Researcher: The target is the pyocin activator protein PrtN from Acinetobacter: MLTDLTTSDYLFLKYRSVHIKLEDVVKEYYPNLNKENMLTRARQQRFPFTCFRIDESQKGAFFVNLHELAEVIDDIYRIQYSIFQNKVQKAIKAS

The starting nanobody, numbered sequentially, is: QVQLVESGGGSVQAGGSLRLSCAASGTLDNLLMMGWFRQAPGKEREGVAALSSSGSYTYYADSVKGRFTVSLDNAKNTVYLQMNSLKPEDTALYYCAAYLRVRLPGGGVKTIDYWGQGTQVTVSA

Modelled complex:
């Protein structure tokens, strides 16, 4: 039997946590964003995912929920796919 | 509400260059992607170029790879499309689009797309 892994399953294998430090997300998915601008964007809620602190102090790390991050990644894939790569589906239906 | 305004279109001879701009008049909170589309008369609208909200990941249609470059100026909330080595087949109305992830009051999420009015690019032989 084949095991179908979702995006959140892969993220859990990578991060081993349901709540991931924003720094780790940004290091991978926003490689040109420096730490100061990352923190500013997080405070202003300018990411497509929720950034939250468990400790309300300004020194507390921001976190991102694994499942919401997975949804954002899947949404980006679907948008990119719809823009550029419909051709395989059209070819299958025509055949 | 977000409004997108394209500029930089015009007429140019084959082999020439143009730079399109897409300025956002509102905030691009929760931005997932921005993209450029084009539609020639009698043809379907097609995707040309796109970039992630960070501007770090770019995507291109095969027909424009190596000739077009998309970029983001975060300070000006503006996306550019640099078009080099233009061909008559690039003649089209070019549109900018932005895709945002919006949270609904009931706890769900929705992708909303905003579109500009378009800017004409004409490439003569």
């Amino acid at each position: 039997m084949l095991t179908d892994l979702t995006t959140s399953d892969y993220l859990f294998l990578k991060y081993r946590s349901v709540h991931i430090k924003l720094e780790d997300v940004v290091k991978e998915y926003y490689p040109n964003l420096n730490k100061e601008n990352m923190l500013t964007r997080a405070r202003q809620q300018r990411f497509p995912f929720t950034c939250f602190r468990i400790d309300e102090s300004q020194k507390g790390a921001f976190f991102v929920n694994l499942h919401e991050l997975a949804e954002v990644i899947d949404d980006i894939y679907r948008i990119q796919y719809s823009i550029f790569q419909n051709k395989v589906q059209k070819a299958i239906k025509a055949s | 509400q977000v409004q997108l305004v394209e500029s930089g279109g015009g007429s140019v001879q084959a082999g020439g260059s143009l730079r399109l701009s897409c300025a956002a008049s509102g905030t691009l909170d929760n931005l997932l992607m921005m993209g450029w589309f084009r539609q020639a008369p009698g043809k379907e609208r097609e995707g040309v170029a796109a970039l992630s909200s960070s501007g770090s990941y770019t995507y291109y249609a095969d027909s424009v790879k190596g000739r077009f470059t998309v970029s983001l100026d975060n300070a000006k909330n503006t996306v550019y499309l640099q078009m080099n080595s233009l061909k008559p087949e690039d003649t089209a109305l070019y549109y900018c689009a932005a895709y945002l992830r919006v949270r609904l009051p009931g706890g769900g999420v929705k992708t909303i797309d905003y579109w500009g009015q378009g800017t004409q690019v004409t490439v003569s032989a």

All structures and binding effects here are computed predictions, not measurements.

The first design changes the binder's CDR1 and CDR3: L to I at position 31 and T to Q at position 111. L31 only grazes target P48, and T111 target D75 and I79. Does this reduce binding?

Modeller: Yes, it reduces predicted binding. Q111 hydrogen-bonds to target D75, while I31 has no stable contact. The contacts don't explain the decline, and the starting design stays.

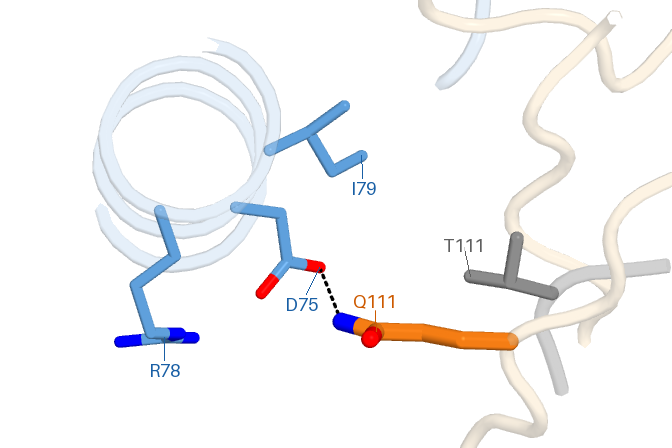
T to Q at position 111 near target D75, R78 and I79, with old side chains gray, new ones orange and target residues blue. Only one of the repeated predictions is pictured each time, with dashes for its possible hydrogen bonds; the text counts only contacts that most of the models share.

Researcher: Any benefit from Y to T at position 59, in CDR2, with R to G at position 103, in CDR3? Y59 rests on target Q80 and F84. R103 touches target F49, hydrogen-bonds to T50 and salt-bridges to E68.

Modeller: None; the pair is a predicted liability. T59 keeps target F84 and hydrogen-bonds to Q80, but G103 makes no lasting contact. Losing the salt bridge and the aromatic ring could each hurt.

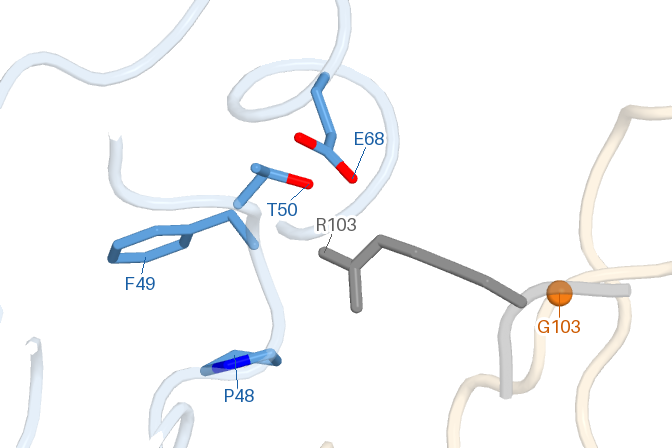
R to G at position 103 near target F49, T50 and E68.

Researcher: Is binding enhanced by D to W at position 29 and N to Y at position 30, in CDR1? D29 brushes target Q45 and R46; N30 sits against target P48.

Modeller: No, it is predicted to diminish. Y30 on the binder covers target R46, F47 and P48, but W29 finds no steady partner. The pose shifts and binder M33 loses target I76 and Q80, so the added bulk may displace useful packing.

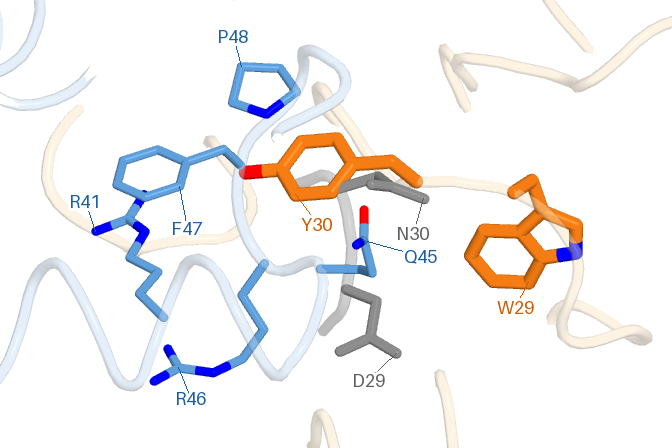
D to W at position 29 and N to Y at position 30 near target Q45, R46 and P48.

Researcher: Does the binder hold more tightly with Y to W at position 57 and Y to E at position 99? Y57 touches target P31 and hydrogen-bonds to E28's backbone. Y99, in CDR3, lies on target I79 and I83.

Modeller: Seemingly not; its predicted grip loosens greatly, and no reliable pose emerges. A carboxylate probably suits those isoleucines poorly, though W57 may contribute.

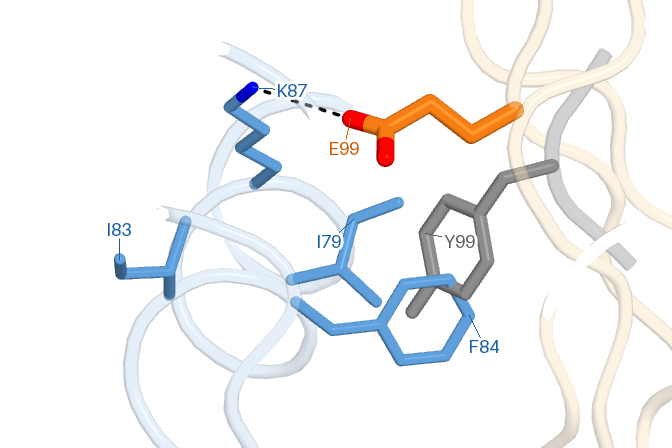
Y to E at position 99 near target I79 and I83.

Researcher: Comment on N to G at position 30 with T to V at position 111. N30 contacts target P48, and T111 skims D75 and I79.

Modeller: The pair favours predicted binding and becomes the best design so far. G30 forms a backbone-to-backbone hydrogen bond with target R46, and V111 packs against D75. Glycine's flexibility may let the loops meet, although either change could supply the gain.

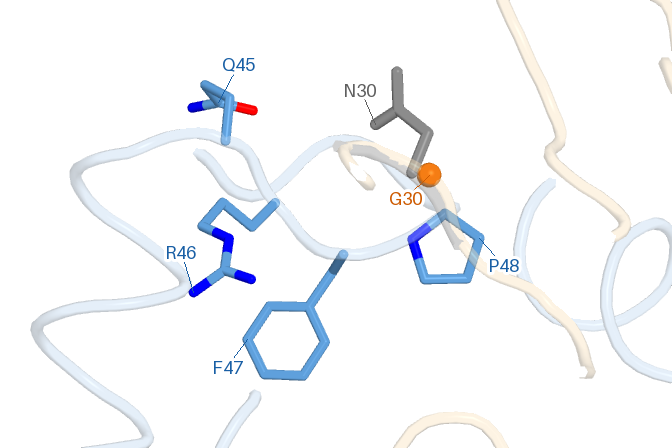
N to G at position 30 near target R46 and P48.

Researcher: Are S to G at position 54 and Y to W at position 99 expected to increase affinity? S54 now just brushes target Y30, while Y99 packs against I79 and I83.

Modeller: Yes, an increase is expected, and both carry forward. W99 plausibly covers the same isoleucines more fully. G54 makes only glancing contacts, but neighbouring S53 gains a hydrogen bond to target Y30, so it may matter too.

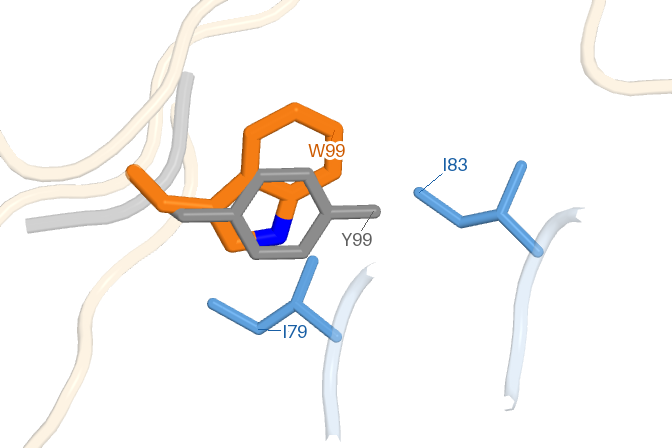
Y to W at position 99 near target I79 and I83.

Researcher: Do G to P at position 30 and Y to N at position 59 reduce binding? G30 bonds to target R46's backbone; Y59 lies against Q80 and F84.

Modeller: Yes, predicted binding falls sharply, with no dependable pose. Proline restricts the backbone and lacks an amide hydrogen, while asparagine gives up the ring. Either could be responsible.

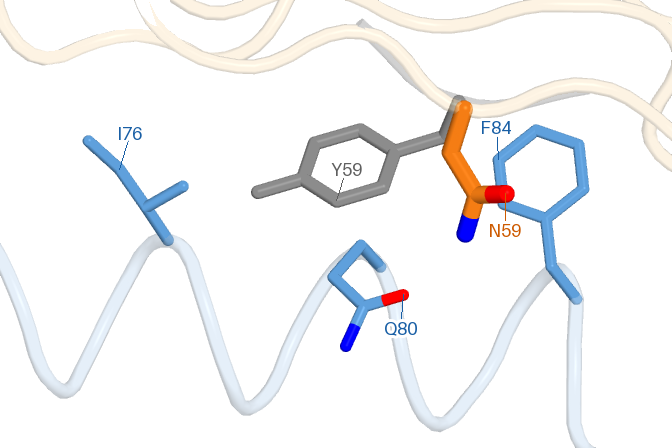
Y to N at position 59, overlaid on the earlier pose, near target Q80 and F84.

Researcher: Any benefit from L to F at position 28 and Y to R at position 57? L28 hardly reaches target R46, and Y57 now packs against target Y29.

Modeller: None; they are a large predicted liability. F28 has no stable contact, and R57 merely grazes target I76 and Q80. Hydrogen bonds to target E28, R41 and T50 also disappear, suggesting a disturbance beyond the lost aromatic contact.

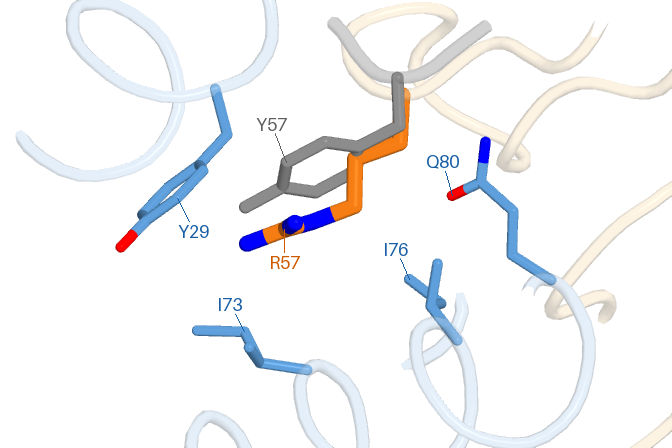
Y to R at position 57 near target Y29, I76 and Q80.

Researcher: Is binding enhanced by L to E at position 32 and Y to E at position 59? L32 nestles among target P48, V72, I76 and I79; Y59 meets Q80 and F84.

Modeller: No, it is greatly diminished in the prediction, and the pose is uncertain. Both changes put charge against largely nonpolar surface, where shedding water is probably costly.

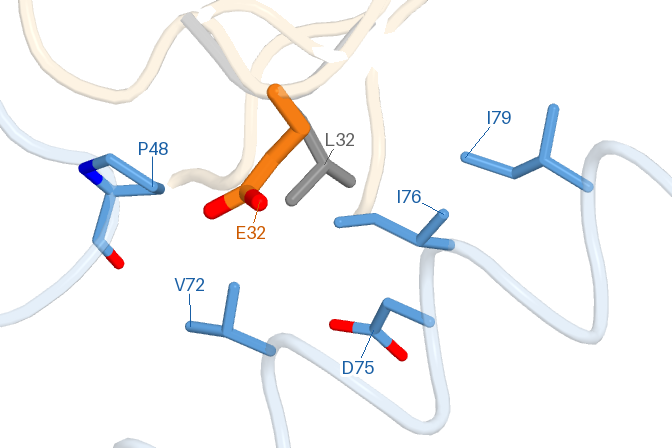
L to E at position 32, overlaid on the earlier pose, near target P48, V72, I76 and I79.

Researcher: Does it hold more tightly with L to R at position 32 and R to M at position 101? L32 occupies that nonpolar patch. R101, in CDR3, salt-bridges to target E68, E71 and D75, touches V72 and hydrogen-bonds to P48's backbone.

Modeller: Seemingly not; the modelled grip loosens greatly, leaving no trustworthy pose. The pair likely mismatches both sites, adding charge at the nonpolar patch and removing it beside the acids.

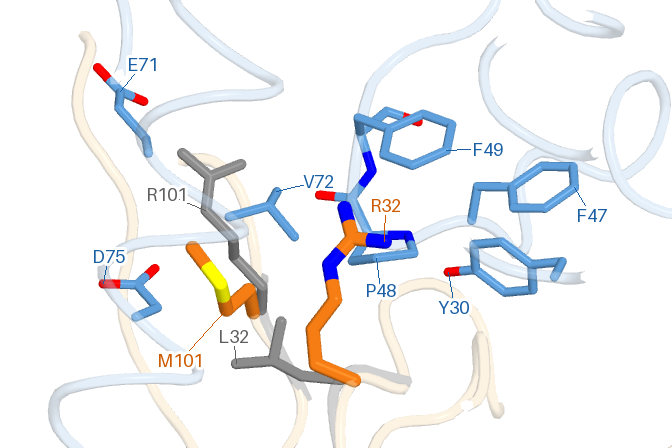
L to R at position 32 and R to M at position 101, overlaid on the earlier pose, near target P48, E71, V72 and D75.

Researcher: Comment on G to N at position 54 with R to K at position 101. G54 skims target Y29, Y30 and P31; R101 engages the acidic cluster.

Modeller: They strongly disfavour predicted binding, and no convincing pose forms. Lysine keeps the charge but lacks arginine's broad hydrogen-bonding group. That may matter, or N54 may disturb CDR2.

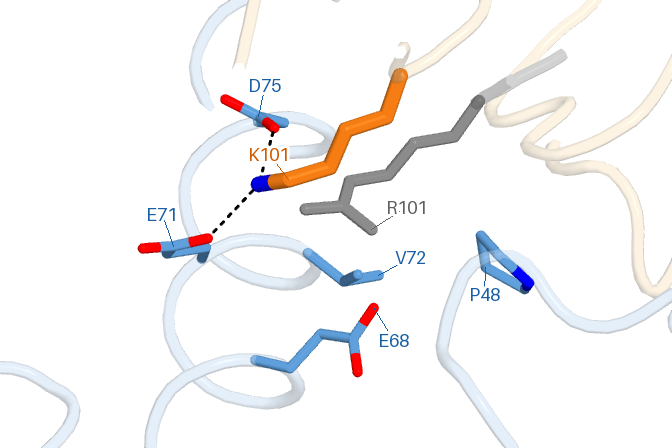
R to K at position 101 near target E68, E71 and D75.

Researcher: Are D to I at position 29 and S to V at position 56 expected to increase affinity? D29 lightly touches target Q44, Q45 and R46. S56 contacts target Y29 and hydrogen-bonds to the E28 and Y29 backbone.

Modeller: Yes, an increase is expected, making this the best design so far. I29 packs against target Q45, and V56 against Y29 and P31. Binder G30's backbone bond moves to target Q45, and binder T27 meets R46. Added nonpolar packing seems to outweigh the lost hydrogen bonds.

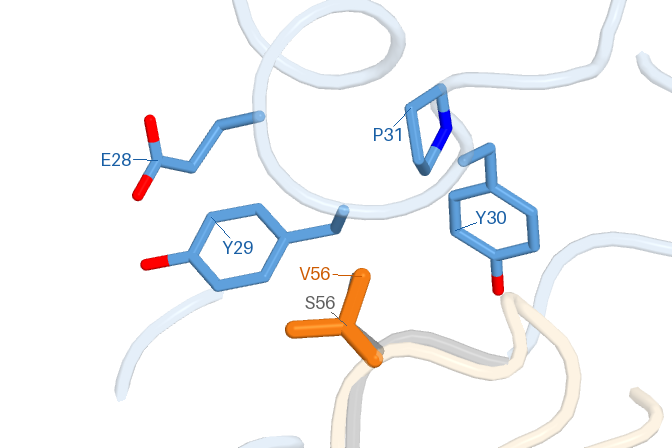
S to V at position 56 near target E28, Y29 and P31.

Researcher: Do S to Q at position 53 and R to M at position 103 reduce binding? S53 hydrogen-bonds to target Y30, and R103 pairs with E68.

Modeller: Yes, a steep reduction is predicted, without a credible pose. Methionine cannot form the salt bridge, and glutamine may be too long to replace serine.

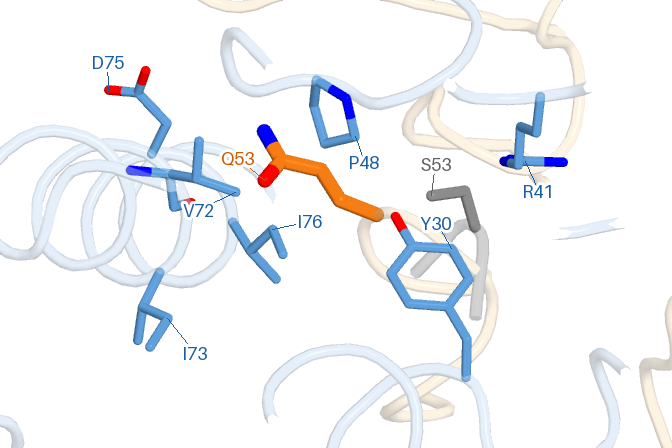
S to Q at position 53, overlaid on the earlier pose, near target Y30.

Researcher: Any benefit from Y to Q at position 59 and R to H at position 101? Y59 now spans target I76, Q80 and F84; R101 binds the acids, P48 and V72.

Modeller: None; the predicted penalty is large. Q59 loses target I76. H101 still contacts target P48, E71, V72 and D75 but forms no salt bridges, probably because histidine is shorter and mostly neutral.

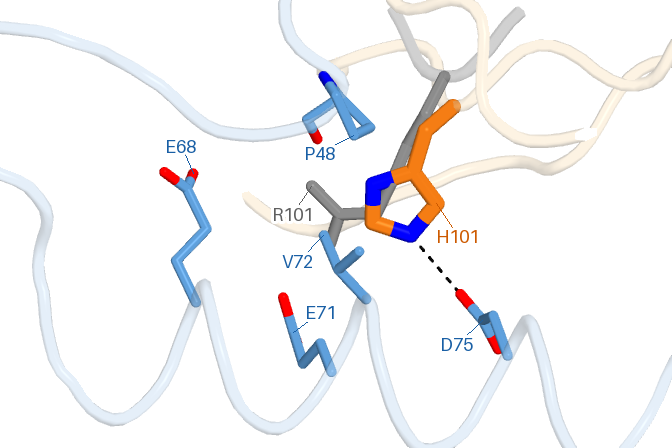
R to H at position 101 near target E68, E71 and D75.

Researcher: Is binding enhanced by S to F at position 52 and S to W at position 53? S52 grazes target I76, while S53 bonds to Y30.

Modeller: No, predicted binding is much diminished. F52 reaches target I76 and Q80, and W53 touches Y29, Y30, V72, I73 and I76. Yet the hydrogen bonds from binder positions 53 and 30 vanish, as does binder M33's contact with I76. The rings may crowd out the existing fit.

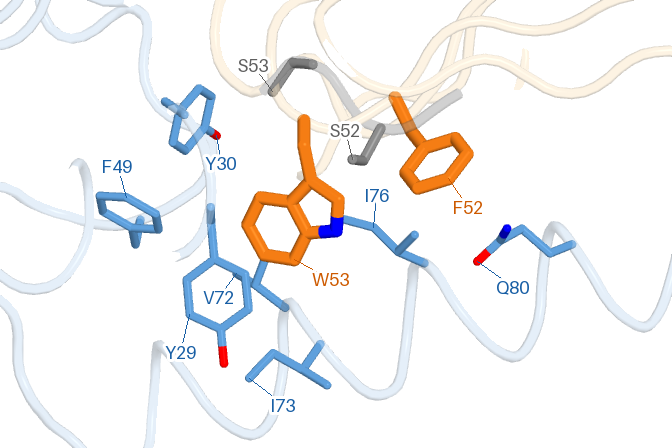
S to F at position 52 and S to W at position 53 near target Y29, Y30, I76 and Q80.

Researcher: Does it hold more tightly with V to T at position 56 and Y to F at position 59? V56 rests on target Y29 and P31, and Y59 on I76, Q80 and F84.

Modeller: Seemingly not; its predicted grip stays similar, so neither is kept. F59 preserves the packing, suggesting the hydroxyl is dispensable. T56 trades target P31 for a hydrogen bond to Y29's backbone.

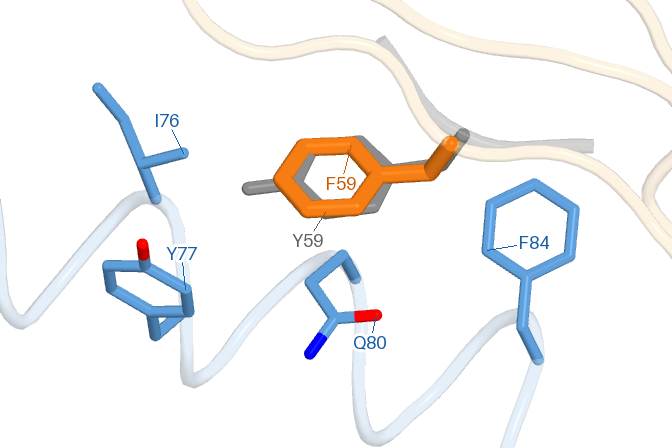
Y to F at position 59 near target I76, Q80 and F84.

Researcher: Comment on S to G at position 52 with Y to V at position 59. S52 scarcely touches target I76; Y59 covers I76, Q80 and F84.

Modeller: They disfavour predicted binding. G52 has no steady contact, V59 misses target I76, and binder A50 loses F84. Valine is probably too small to replace the ring.

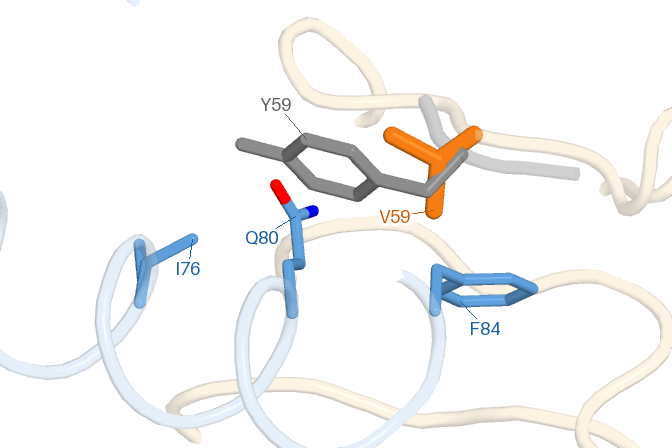
Y to V at position 59 near target I76, Q80 and F84.

Researcher: Are G to I at position 30 and S to K at position 53 expected to increase affinity? G30 bonds to target Q45's backbone, and S53 to Y30.

Modeller: No; a large decrease is expected, and the pose is unresolved. Both put long or bulky side chains where small residues made hydrogen bonds, so crowding is plausible.

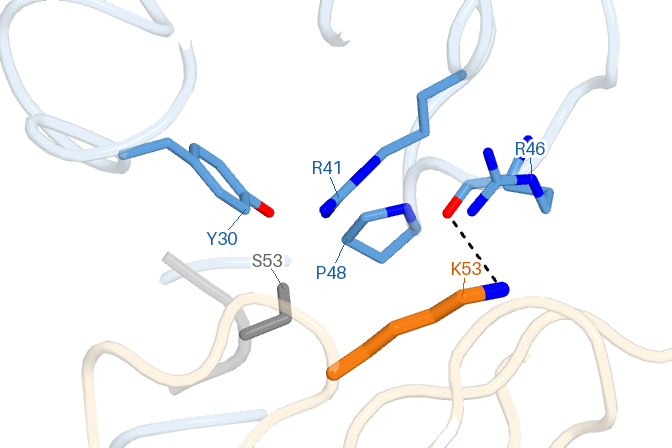
S to K at position 53 near target Y30 and R41.

Researcher: Do G to R at position 30 and V to S at position 56 reduce binding? G30 meets target Q45's backbone; V56 touches Y29 and P31.

Modeller: Yes, predicted binding drops greatly, with no reliable pose. Earlier designs accommodated S56, so suspicion falls mainly on R30, which brings bulk and positive charge near target R46.

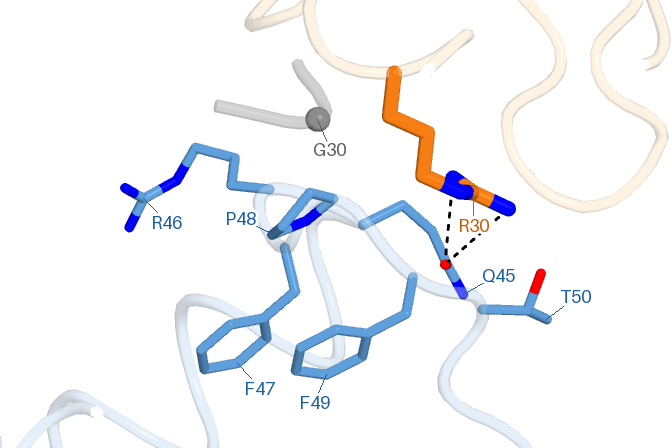
G to R at position 30 near target Q45, R46 and P48.

Researcher: Which design is best overall, and what does this target want?

Modeller: The best has I29, G30, G54, V56, W99 and V111. It has a confidently modelled interface and is predicted to bind far better than the start: QVQLVESGGGSVQAGGSLRLSCAASGTLIGLLMMGWFRQAPGKEREGVAALSSGGVYTYYADSVKGRFTVSLDNAKNTVYLQMNSLKPEDTALYYCAAWLRVRLPGGGVKVIDYWGQGTQVTVSA

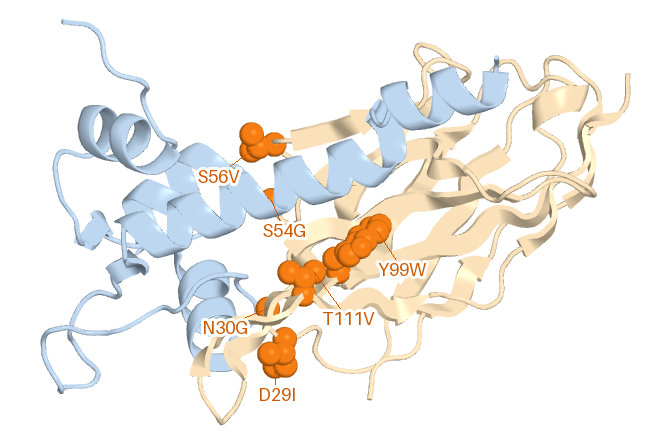
The final complex, with the target pale blue, the binder pale orange and changed side chains as orange spheres.

The predictions favour nonpolar cover for the target's helical face at I76, I79, I83 and F84. Binder L32, M33, W99 and an aromatic at position 59 supply it, helped by framework F37, A50 and A61. Target E68, E71 and D75 appear to want arginine at binder position 101, with R103 also engaging E68.

Along the target's loops, they favour glycine at binder position 30 for backbone contact, serine at 53 to bond with target Y30, and packing from binder I29, V56 and Y57. The changes came in pairs, so single-position preferences remain inferences. The predictions argue against charge on the nonpolar face, replacing either arginine, losing the ring at 59, and bulk at 30 or 53, even when it adds contacts.